# Shaping a minibinder against protein-L-isoaspartate O-methyltransferase

The surface this binder covers is a patchwork of loops, strands and helices, with a mix of oily, polar and charged side chains. It belongs to the target, protein-L-isoaspartate O-methyltransferase from Hyphomicrobiales.

Target sequence: MQSRSETLRKAYAARILRLAGVRDPRLESAFAAVPREDFVGPPPWRVSGGLFGLSGGDRDIAALYDDVLVAIDARRGINNGQPSLHARGLAALAVKEGETVVQVGAGAGYYTAILARLVGPSGKVVAYEIEADLADKARANLAGFPQVEVRAGSGVAEDLPKAEAIIVNAAATHPVRAWLDALAPGGRLLFPLQAAGSSGAMLMITRPRDGGDAWPARLFGGVVFIACEGAQDPAAGRRLDAAFRRGGAEGVRWLRFGPAPASEAWLAGDGWALAPKMSQTSG

Starting binder, 67 residues: SARYYIRRLLRLPGLRRRQRRFLRRAERMPDGRDAHNLIRLSATGIEGVPREIVRILAEMREYLRRQ

Modelled complex:
């Protein structure tokens, strides 16, 4: 006999994967297995389908099992994010059993628990949360997952563990060097490319197994995340907003390194560019 | 005032029915300030929010912070 929570959660998992537009039985199973109510604090729960319009409060767990944001700390604007967006990102990362995954921005640990189920008991999740009180909550909530280590910190530091996947749940204006350096060959990085106070897109980057100065990259979605402390450069943010206004983000295919000119780039920074072509002198 | 920003949001095309109802209710609240100042950018993300809404909410948040 299944509990009411298990019944609601199975329907929710199927709906979330459908809304995300993905067929991923392992990810669906992970969503069905992790009780959202264990991660979002005690009732009453306040939920929203958008950036405004939080509900007045609901004591029924059914409110949590929809494609909604759940307020964790409304005054700080901290909430448990949209499940279908997270499902889309997790499916794109293609996390495998046994892998090491770094998460930047664990919050209270809900999506960390989903990652823990994807990597399995033989894998590892190293999760960073800059708000010490949330890191403590996440650690407590994740006590049943020995493969998870929660670190109170920003996750933009140089000493990130080597990882097959890195997922960032806070907005950056540029690819952070520490994230790129921590990717194993063939590893995948996903983060919201977005200036604070603006909107952006999810940027997926793959480190090639063979090396080279052009890494596959693409952007998707129109997203809003809270800013990643230490990863917001105002000048880079202004260039990013201008690039989004010009359009063409959907054509990006490469993260290029080196001194290549920005003439064909959608967006360029110090020593890097996001562009539709690998290079003029590919060969 | 907070009502200024709520009125700017209400003038935007393409609001969903529930969003419009929420904003009209917020506009009528007696304290006028932020009975519905629950609006916040997500720490873990949301998709599909128009840029104009994001901008107005960011301006409103900054205004309210300075009060």
């Amino acid at each position: 006999m299944q509990s009411r929570s298990e019944t609601l959660r199975k329907a929710y998992a199927a709906r979330i994967l459908r809304l995300a537009g993905v067929r991923d039985p392992r990810l669906e199973s992970a969503f069905a297995a992790v009780p959202r109510e264990d991660f979002v604090g005690p009732p009453p729960w306040r939920v929203s389908g958008g950036l405004f319009g939080l509900s007045g409060g609901d004591r029924d767990i059914a409110a949590l099992y929809d494609d909604v944001l759940v307020a964790i700390d409304a005054r700080r604007g901290i909430n448990n994010g949209q499940p279908s967006l997270h499902a889309r990102g997790l499916a794109a990362l293609a996390v495998k059993e046994g892998e090491t995954v770094v998460q930047v921005g664990a919050g209270a640990g809900y999506y960390t628990a989903i990652l823990a189920r994807l990597v399995g008991p033989s894998g590892k999740v190293v999760a960073y949360e800059i708000e010490a009180d949330l890191a403590d909550k996440a650690r407590a909530n994740l006590a049943g997952f020995p493969q998870v280590e929660v670190r109170a910190g920003s996750g933009v530091a140089e000493d990130l563990p080597k990882a097959e996947a890195i997922i960032v749940n806070a907005a950056a204006t540029h690819p952070v060097r520490a994230w790129l350096d921590a990717l194993a060959p063939g590893g995948r990085l996903l983060f919201p490319l977005q200036a604070a106070g603006s909107s952006g897109a999810m940027l997926m980057i793959t480190r090639p197994r063979d090396g080279g100065d052009a890494w596959p990259a693409r952007l998707f979605g129109g997203v809003v995340f809270i800013a990643c402390e230490g990863a917001q450069d105002p000048a880079a943010g202004r260039r990013l907003d201008a690039a989004f206004r010009r359009g063409g983000a959907e054509g990006v295919r490469w993260l290029r390194f080196g001194p290549a000119p920005a003439s064909e780039a959608w967006l360029a920074g110090d020593g890097w560019a996001l562009a539709p072509k690998m290079s003029q002198t590919s060969g | 005032s907070a009502r200024y920003y709520i009125r700017r949001l209400l003038r935007l095309p393409g609001l969903r029915r529930r969003q419009r109802r929420f904003l009209r209710r917020a506009e009528r609240m007696p304290d006028g300030r932020d009975a519905h100042n629950l609006i916040r950018l997500s720490a873990t993300g949301i998709e599909g929010v128009p840029r104009e809404i994001v901008r107005i909410l960011a301006e409103m948040r900054e205004y309210l912070r300075r009060q």

Every structure and effect described here comes from a computed prediction of the interface, not from measurement. Each mutant is compared with its parent, the best design so far. The first parent is the starting binder, which cannot be placed reliably on the target.

## 1. I46W and E47N

How do I46W and E47N change affinity for the target?

They are predicted to leave it about unchanged, so the parent stays. In the binder's loop between helices 3 and 4, W46 rests against target G49, G50, L69 and Q82. N47 hydrogen-bonds through its backbone to target Q82 and also bonds to the backbone of target G222. These contacts bring no clear advantage.

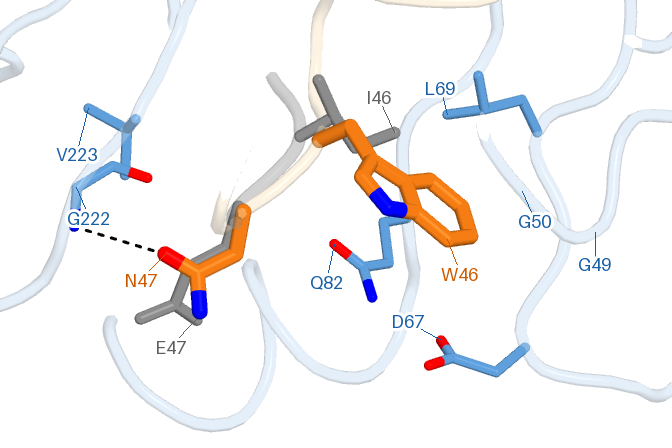
I46W and E47N near target G49, G50, L69, Q82 and G222, with old side chains gray, new ones orange and target residues blue. Here and below, any dashes link polar atoms that lie close in one sampled model; the text goes by what most predictions agree on, which may be fewer bonds.

## 2. A43S and L64A

Would the mutant with A43S and L64A bind more weakly than the parent, or more strongly?

Probably neither: predicted binding is roughly equal, and the swaps are dropped. S43, in binder helix 3, pairs backbone to backbone with target I226, a bond that needs no serine hydroxyl. A64, in helix 4, makes no lasting contact with the target.

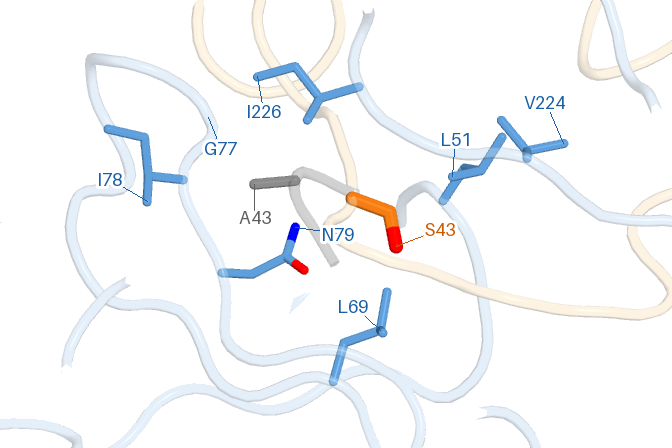
A43S with target L51, N79, V224 and I226.

## 3. A58I

Does A58I make the association less stable?

Yes, the modelled association weakens, and the parent stays. The swap puts a bulkier, branched side chain in binder helix 4. Neither version has a dependable placement, so contacts cannot explain the loss.

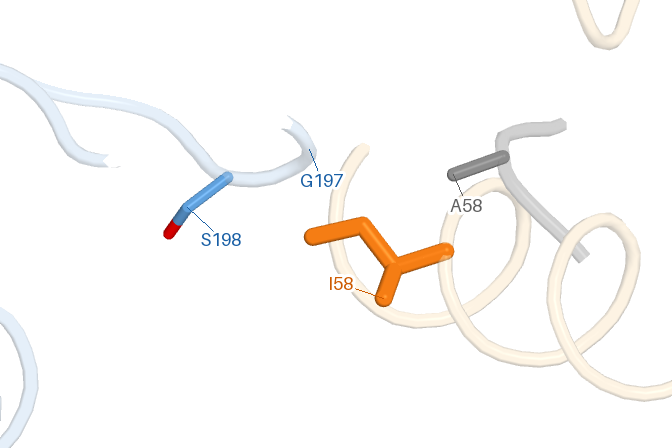
A58I with target G197 and S198.

## 4. F22N and I53Q

What do F22N and I53Q do to the interaction?

They loosen it in the prediction and are discarded. Both trade an oily side chain for a polar amide, in binder helices 2 and 4 respectively. That may cost hydrophobic packing, but the binder's position is too uncertain to tell.

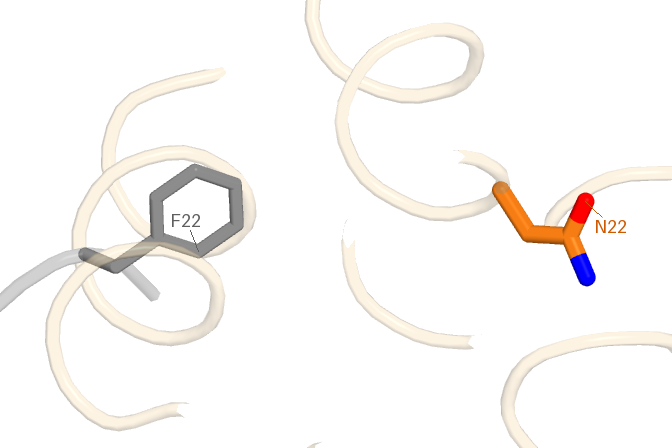
F22N, with the old binder laid onto the new pose and no target residue close enough to draw.

## 5. G48D

Does the G48D mutant lose or gain affinity?

Neither, by the computed result, so glycine stays. D48, in the binder loop, forms a backbone-to-backbone hydrogen bond with target G222. Glycine could supply that bond too, and the new carboxylate finds no partner on the target.

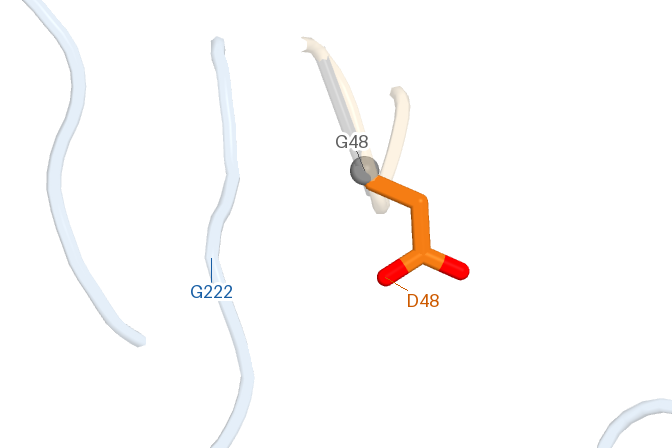
G48D with target G222.

## 6. G45L

What is the verdict on G45L?

It is detrimental to predicted binding and is not kept. A large hydrophobic side chain may fit poorly at this point in the binder loop, though neither version settles firmly enough to show why.

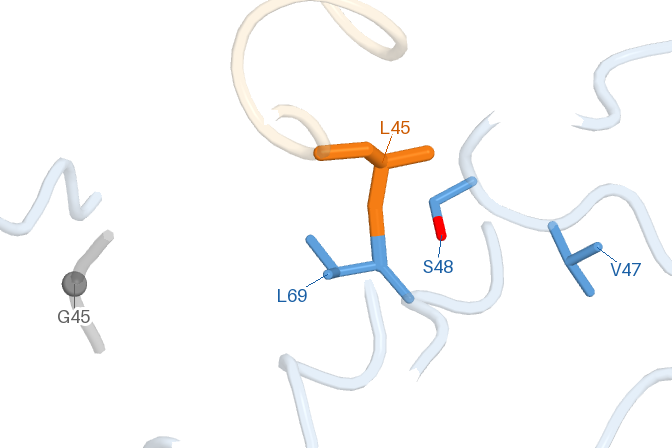
G45L with target V47, S48 and L69, the old binder laid onto the new pose.

## 7. L41H and I46G

How do L41H and I46G change affinity?

They are expected to lower it, and the parent stays. Binder helix 3 exchanges a leucine for a more polar ring, while the loop loses a side chain and gains flexibility. No trustworthy contacts emerge, and either swap could be responsible.

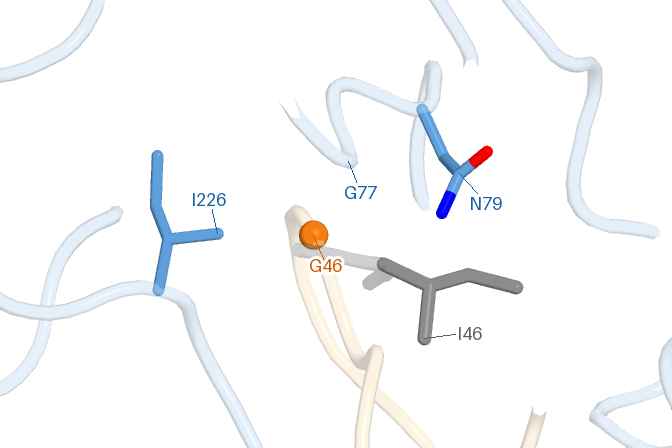
I46G with target G77, N79 and I226, the old binder laid onto the new pose.

## 8. L15P and I46F

Would L15P with I46F make binding weaker or stronger?

Weaker, according to the prediction, so both are dropped. Proline restricts the binder's first loop, and phenylalanine puts an aromatic ring in the loop after helix 3. The placement remains uncertain, leaving the cause open.

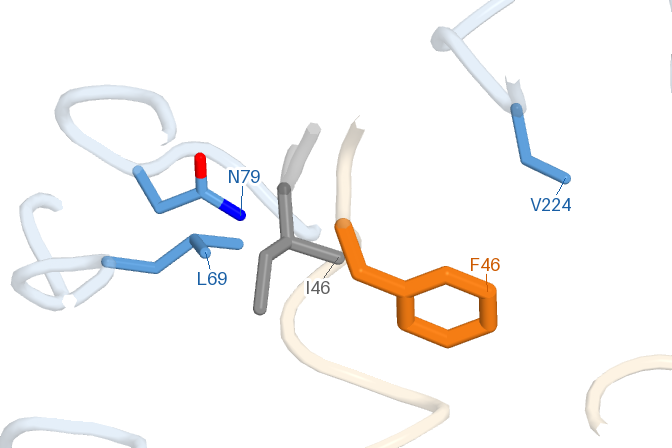
I46F with target L69, N79 and V224, the old binder laid onto the new pose.

## 9. S42T and T44Y

Do S42T and T44Y make the association less stable?

No, the predicted association becomes far more stable, and this mutant is the new parent. The previously unsettled binder now takes a defined position. T42, in helix 3, nestles against target S48 and L51 and hydrogen-bonds to the backbones of target L51 and F52. Y44, in the loop, lies against target V224, F225 and I226, while its backbone bonds to target N79.

The tyrosine ring plausibly covers that hydrophobic stretch better than threonine could, and the extra methyl at position 42 may improve packing. The swaps arrive together, so neither earns the credit alone.

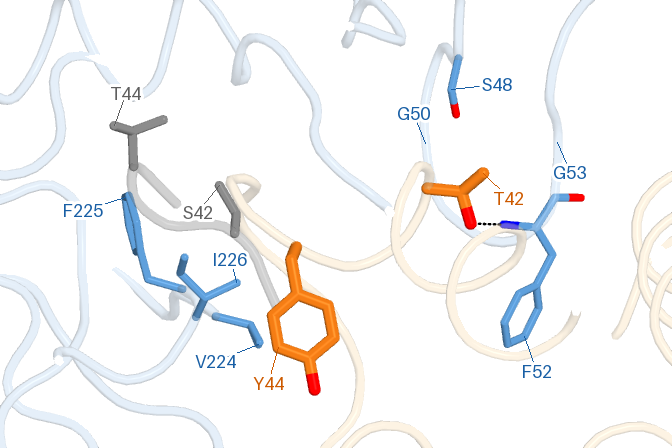
S42T and T44Y with target S48, F52, V224, F225 and I226, the old binder laid onto the new pose.

## 10. D34R and I53V

What do D34R and I53V do to the interaction?

They tighten the modelled interaction, and both pass into the new parent. In binder helix 3, D34 has no persistent target contact, whereas R34 leans on target R75 despite their like charges. In helix 4, the smaller V53 touches target L51 and F52 just as isoleucine does.

Elsewhere, binder R40 gains a hydrogen bond to the backbone of target R76, binder L41 exchanges target I78 for L54, and binder T42 leaves target S48. A small reseating may help, but the contacts offer no clear explanation.

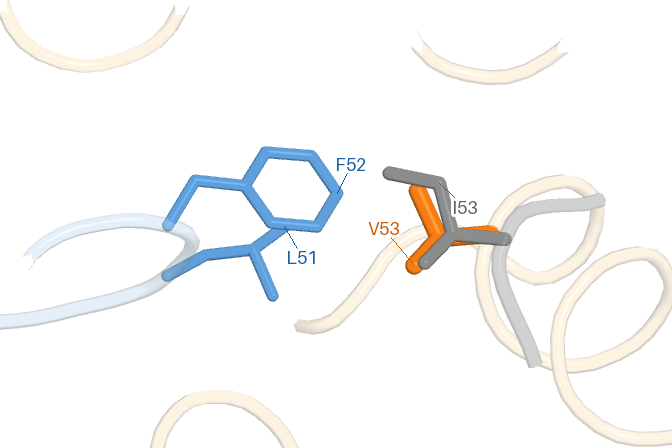
I53V with target L51 and F52.

## 11. F22H and V54L

Does the mutant with F22H and V54L lose or gain affinity?

It loses a great deal of predicted affinity and is set aside. In the parent, F22 in helix 2 touches target F52 and G53, and V54 in helix 4 fits against target G197, S198 and V224. The mutant no longer has a reliable placement. Histidine may be too polar for the first patch, or leucine too large for the second.

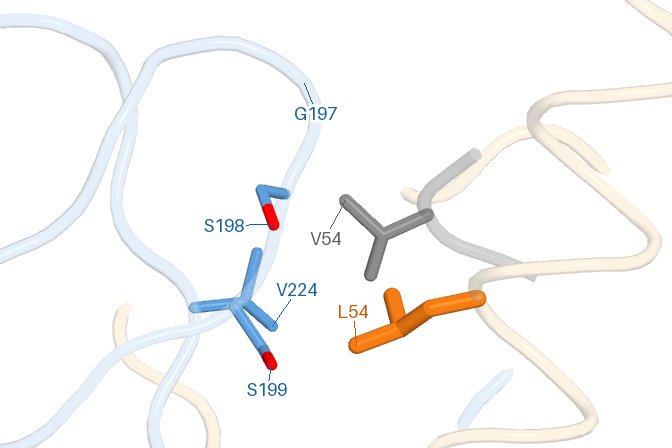
V54L with target G197, S198, S199 and V224.

## 12. L41F and A58Y

What is the verdict on L41F with A58Y?

The pair is strongly detrimental to computed binding, and the parent stays. In binder helix 3, F41 retains leucine's contacts with target L54, A71, G77 and N79, but exchanges target A74 for I78. In helix 4, Y58 keeps alanine's contact with target G197 and adds target A196. Binder T42 also gains packing against target F52.

These contacts do not account for so large a loss. One possibility is that an aromatic ring crowds one site or both.

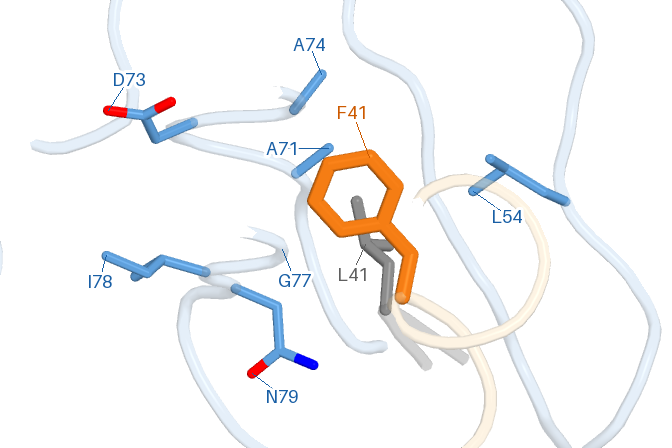
L41F with target L54, A71, A74, G77, I78 and N79.

## 13. G45L and R51Y

How do G45L and R51Y change affinity?

They are predicted to lower it sharply, so neither is kept. In the parent, loop residue G45 pairs with the backbones of target Q82 and V224, and R51 in helix 4 hydrogen-bonds to target S199. The mutant sits differently: L45 touches target G50 instead, while Y51 bonds to the backbones of target L219 and F220 and rests against them and target A249 and E250.

Leucine may disrupt the loop's backbone pairing, consistent with its earlier loss as a single swap, but R51Y could also drive the shift.

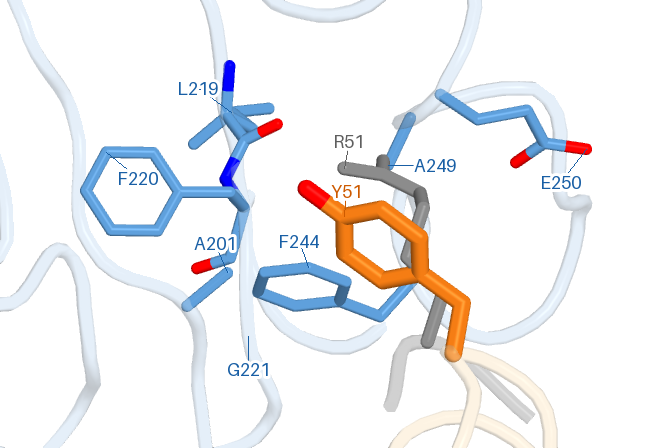
R51Y with target L219, F220, A249 and E250, the old binder laid onto the new pose.

## 14. G45N

Would the G45N mutant bind more weakly than the parent, or more strongly?

More strongly, the prediction says, and it becomes the parent. N45 preserves glycine's backbone bonds with target Q82 and V224 and adds hydrogen bonds to target N79 and the backbone of target I226. The site appears to accept a side chain that can satisfy these polar groups, which leucine cannot do.

Binder R51 also gains a salt bridge with target D241, and binder L41 and T42 regain target I78 and S48 respectively. Binder R40 loses its bond to target R76, and L41 parts from target L54.

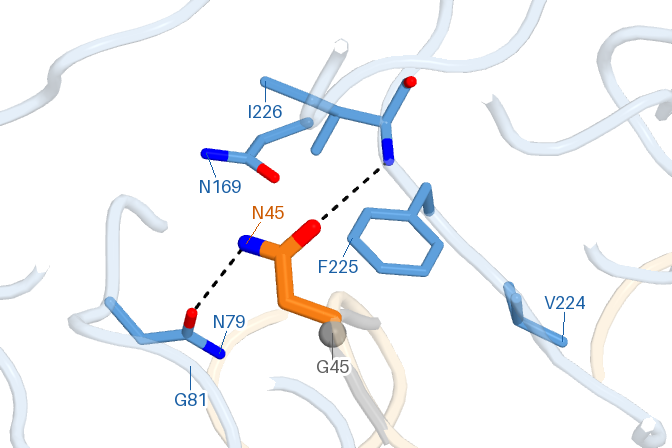
G45N with target N79, G81, V224 and I226.

## 15. L41Q and E47S

Do L41Q and E47S make the association less stable?

Yes, far less stable in the prediction, and the parent stays. In binder helix 3, Q41 still touches target A71, A74 and G77, but replaces packing against target I78 with a hydrogen bond to its backbone. In the loop, E47 lies against target L85 and forms a salt bridge with target R88. S47 gives these up, keeping the backbone bond to target Q82 and adding a side-chain bond there.

Among other shifts, binder N45 loses its bond to target I226. The missing charge pair is a plausible cause, although added polarity at position 41 may matter too.

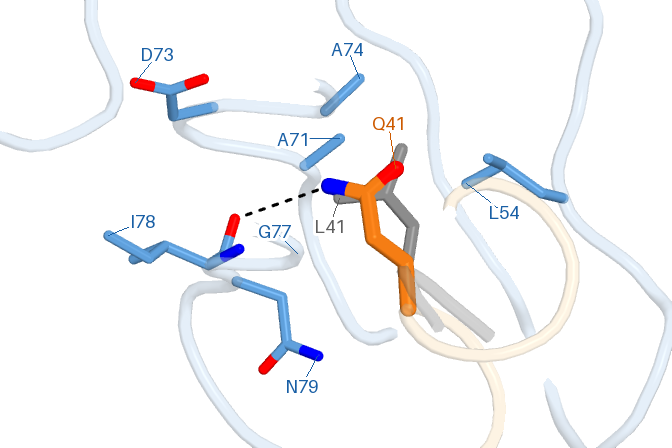
L41Q with target A71, A74, G77, I78 and N79.

## 16. L23F and E47A

What is the verdict on L23F with E47A?

It is highly detrimental to predicted binding, and both swaps are dropped. F23, in binder helix 2, meets target F52 as leucine does, but binder L9 and I39 lose touch with that ring. A47 keeps the loop's backbone bond to target Q82 while losing target L85 and R88. Binder R25 also comes near the like-charged target R46.

Both mutants that remove the glutamate from this parent fare badly, suggesting that its salt bridge matters, though neither isolates it. Disturbed packing around target F52 may contribute here.

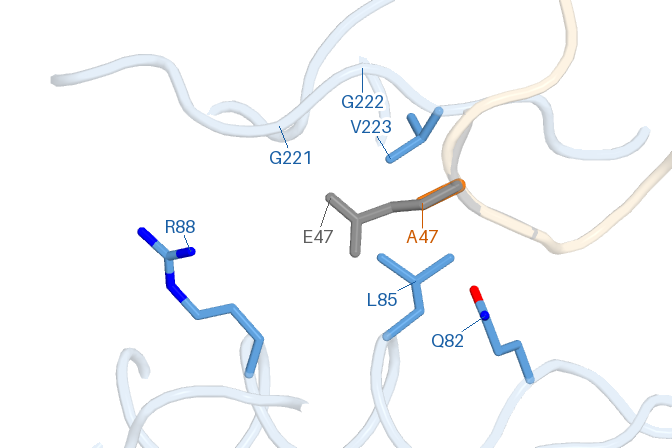
E47A with target Q82, L85 and R88.

## The final design

The best design overall is mutant 14, carrying D34R, S42T, T44Y, G45N and I53V. It is predicted to bind far better than the starting binder, with a confidently modelled interface.

Final sequence: SARYYIRRLLRLPGLRRRQRRFLRRAERMPDGRRAHNLIRLTAYNIEGVPREVVRILAEMREYLRRQ

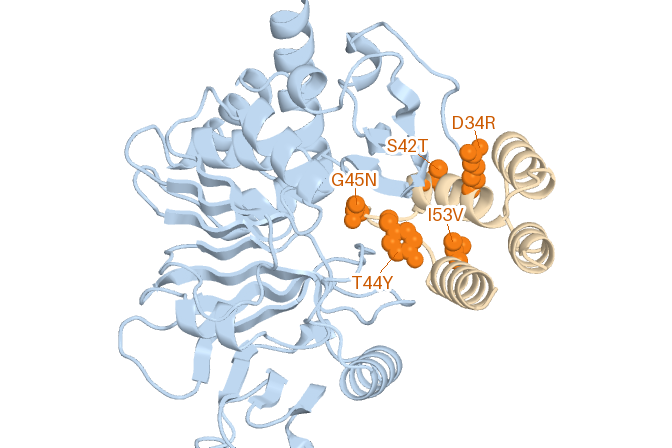
The whole final complex, with the target pale blue, the binder pale orange and side chains that differ from the start as orange spheres.

## What does this target want from a binder?

The predictions favor a binder loop, positions 44 to 48, whose backbone hydrogen-bonds to target N79, Q82, G222 and V224. Its preferred side chains are an aromatic Y44 over target V224 to I226, a compact amide at N45, an oily I46 against target L69, and an acidic E47 facing target R88. Of these, only N45 has its benefit shown by a single swap.

Around the loop, the favored design encloses target F52 with hydrophobic binder residues L9, L15, F22, L23, I39 and V53. It sets a small, hydrogen-bonding T42 beside target L51, an aliphatic L41 against target A71 and I78, a compact V54 near target V224, and a basic R51 opposite target D241.

The predictions argue against leucine at binder position 45 and extra bulk at 58. With less certainty, because the swaps come in pairs, they also discourage polar residues at 22, aromatic or polar ones at 41, larger ones at 23 or 54, and removing the charge at 47 or 51.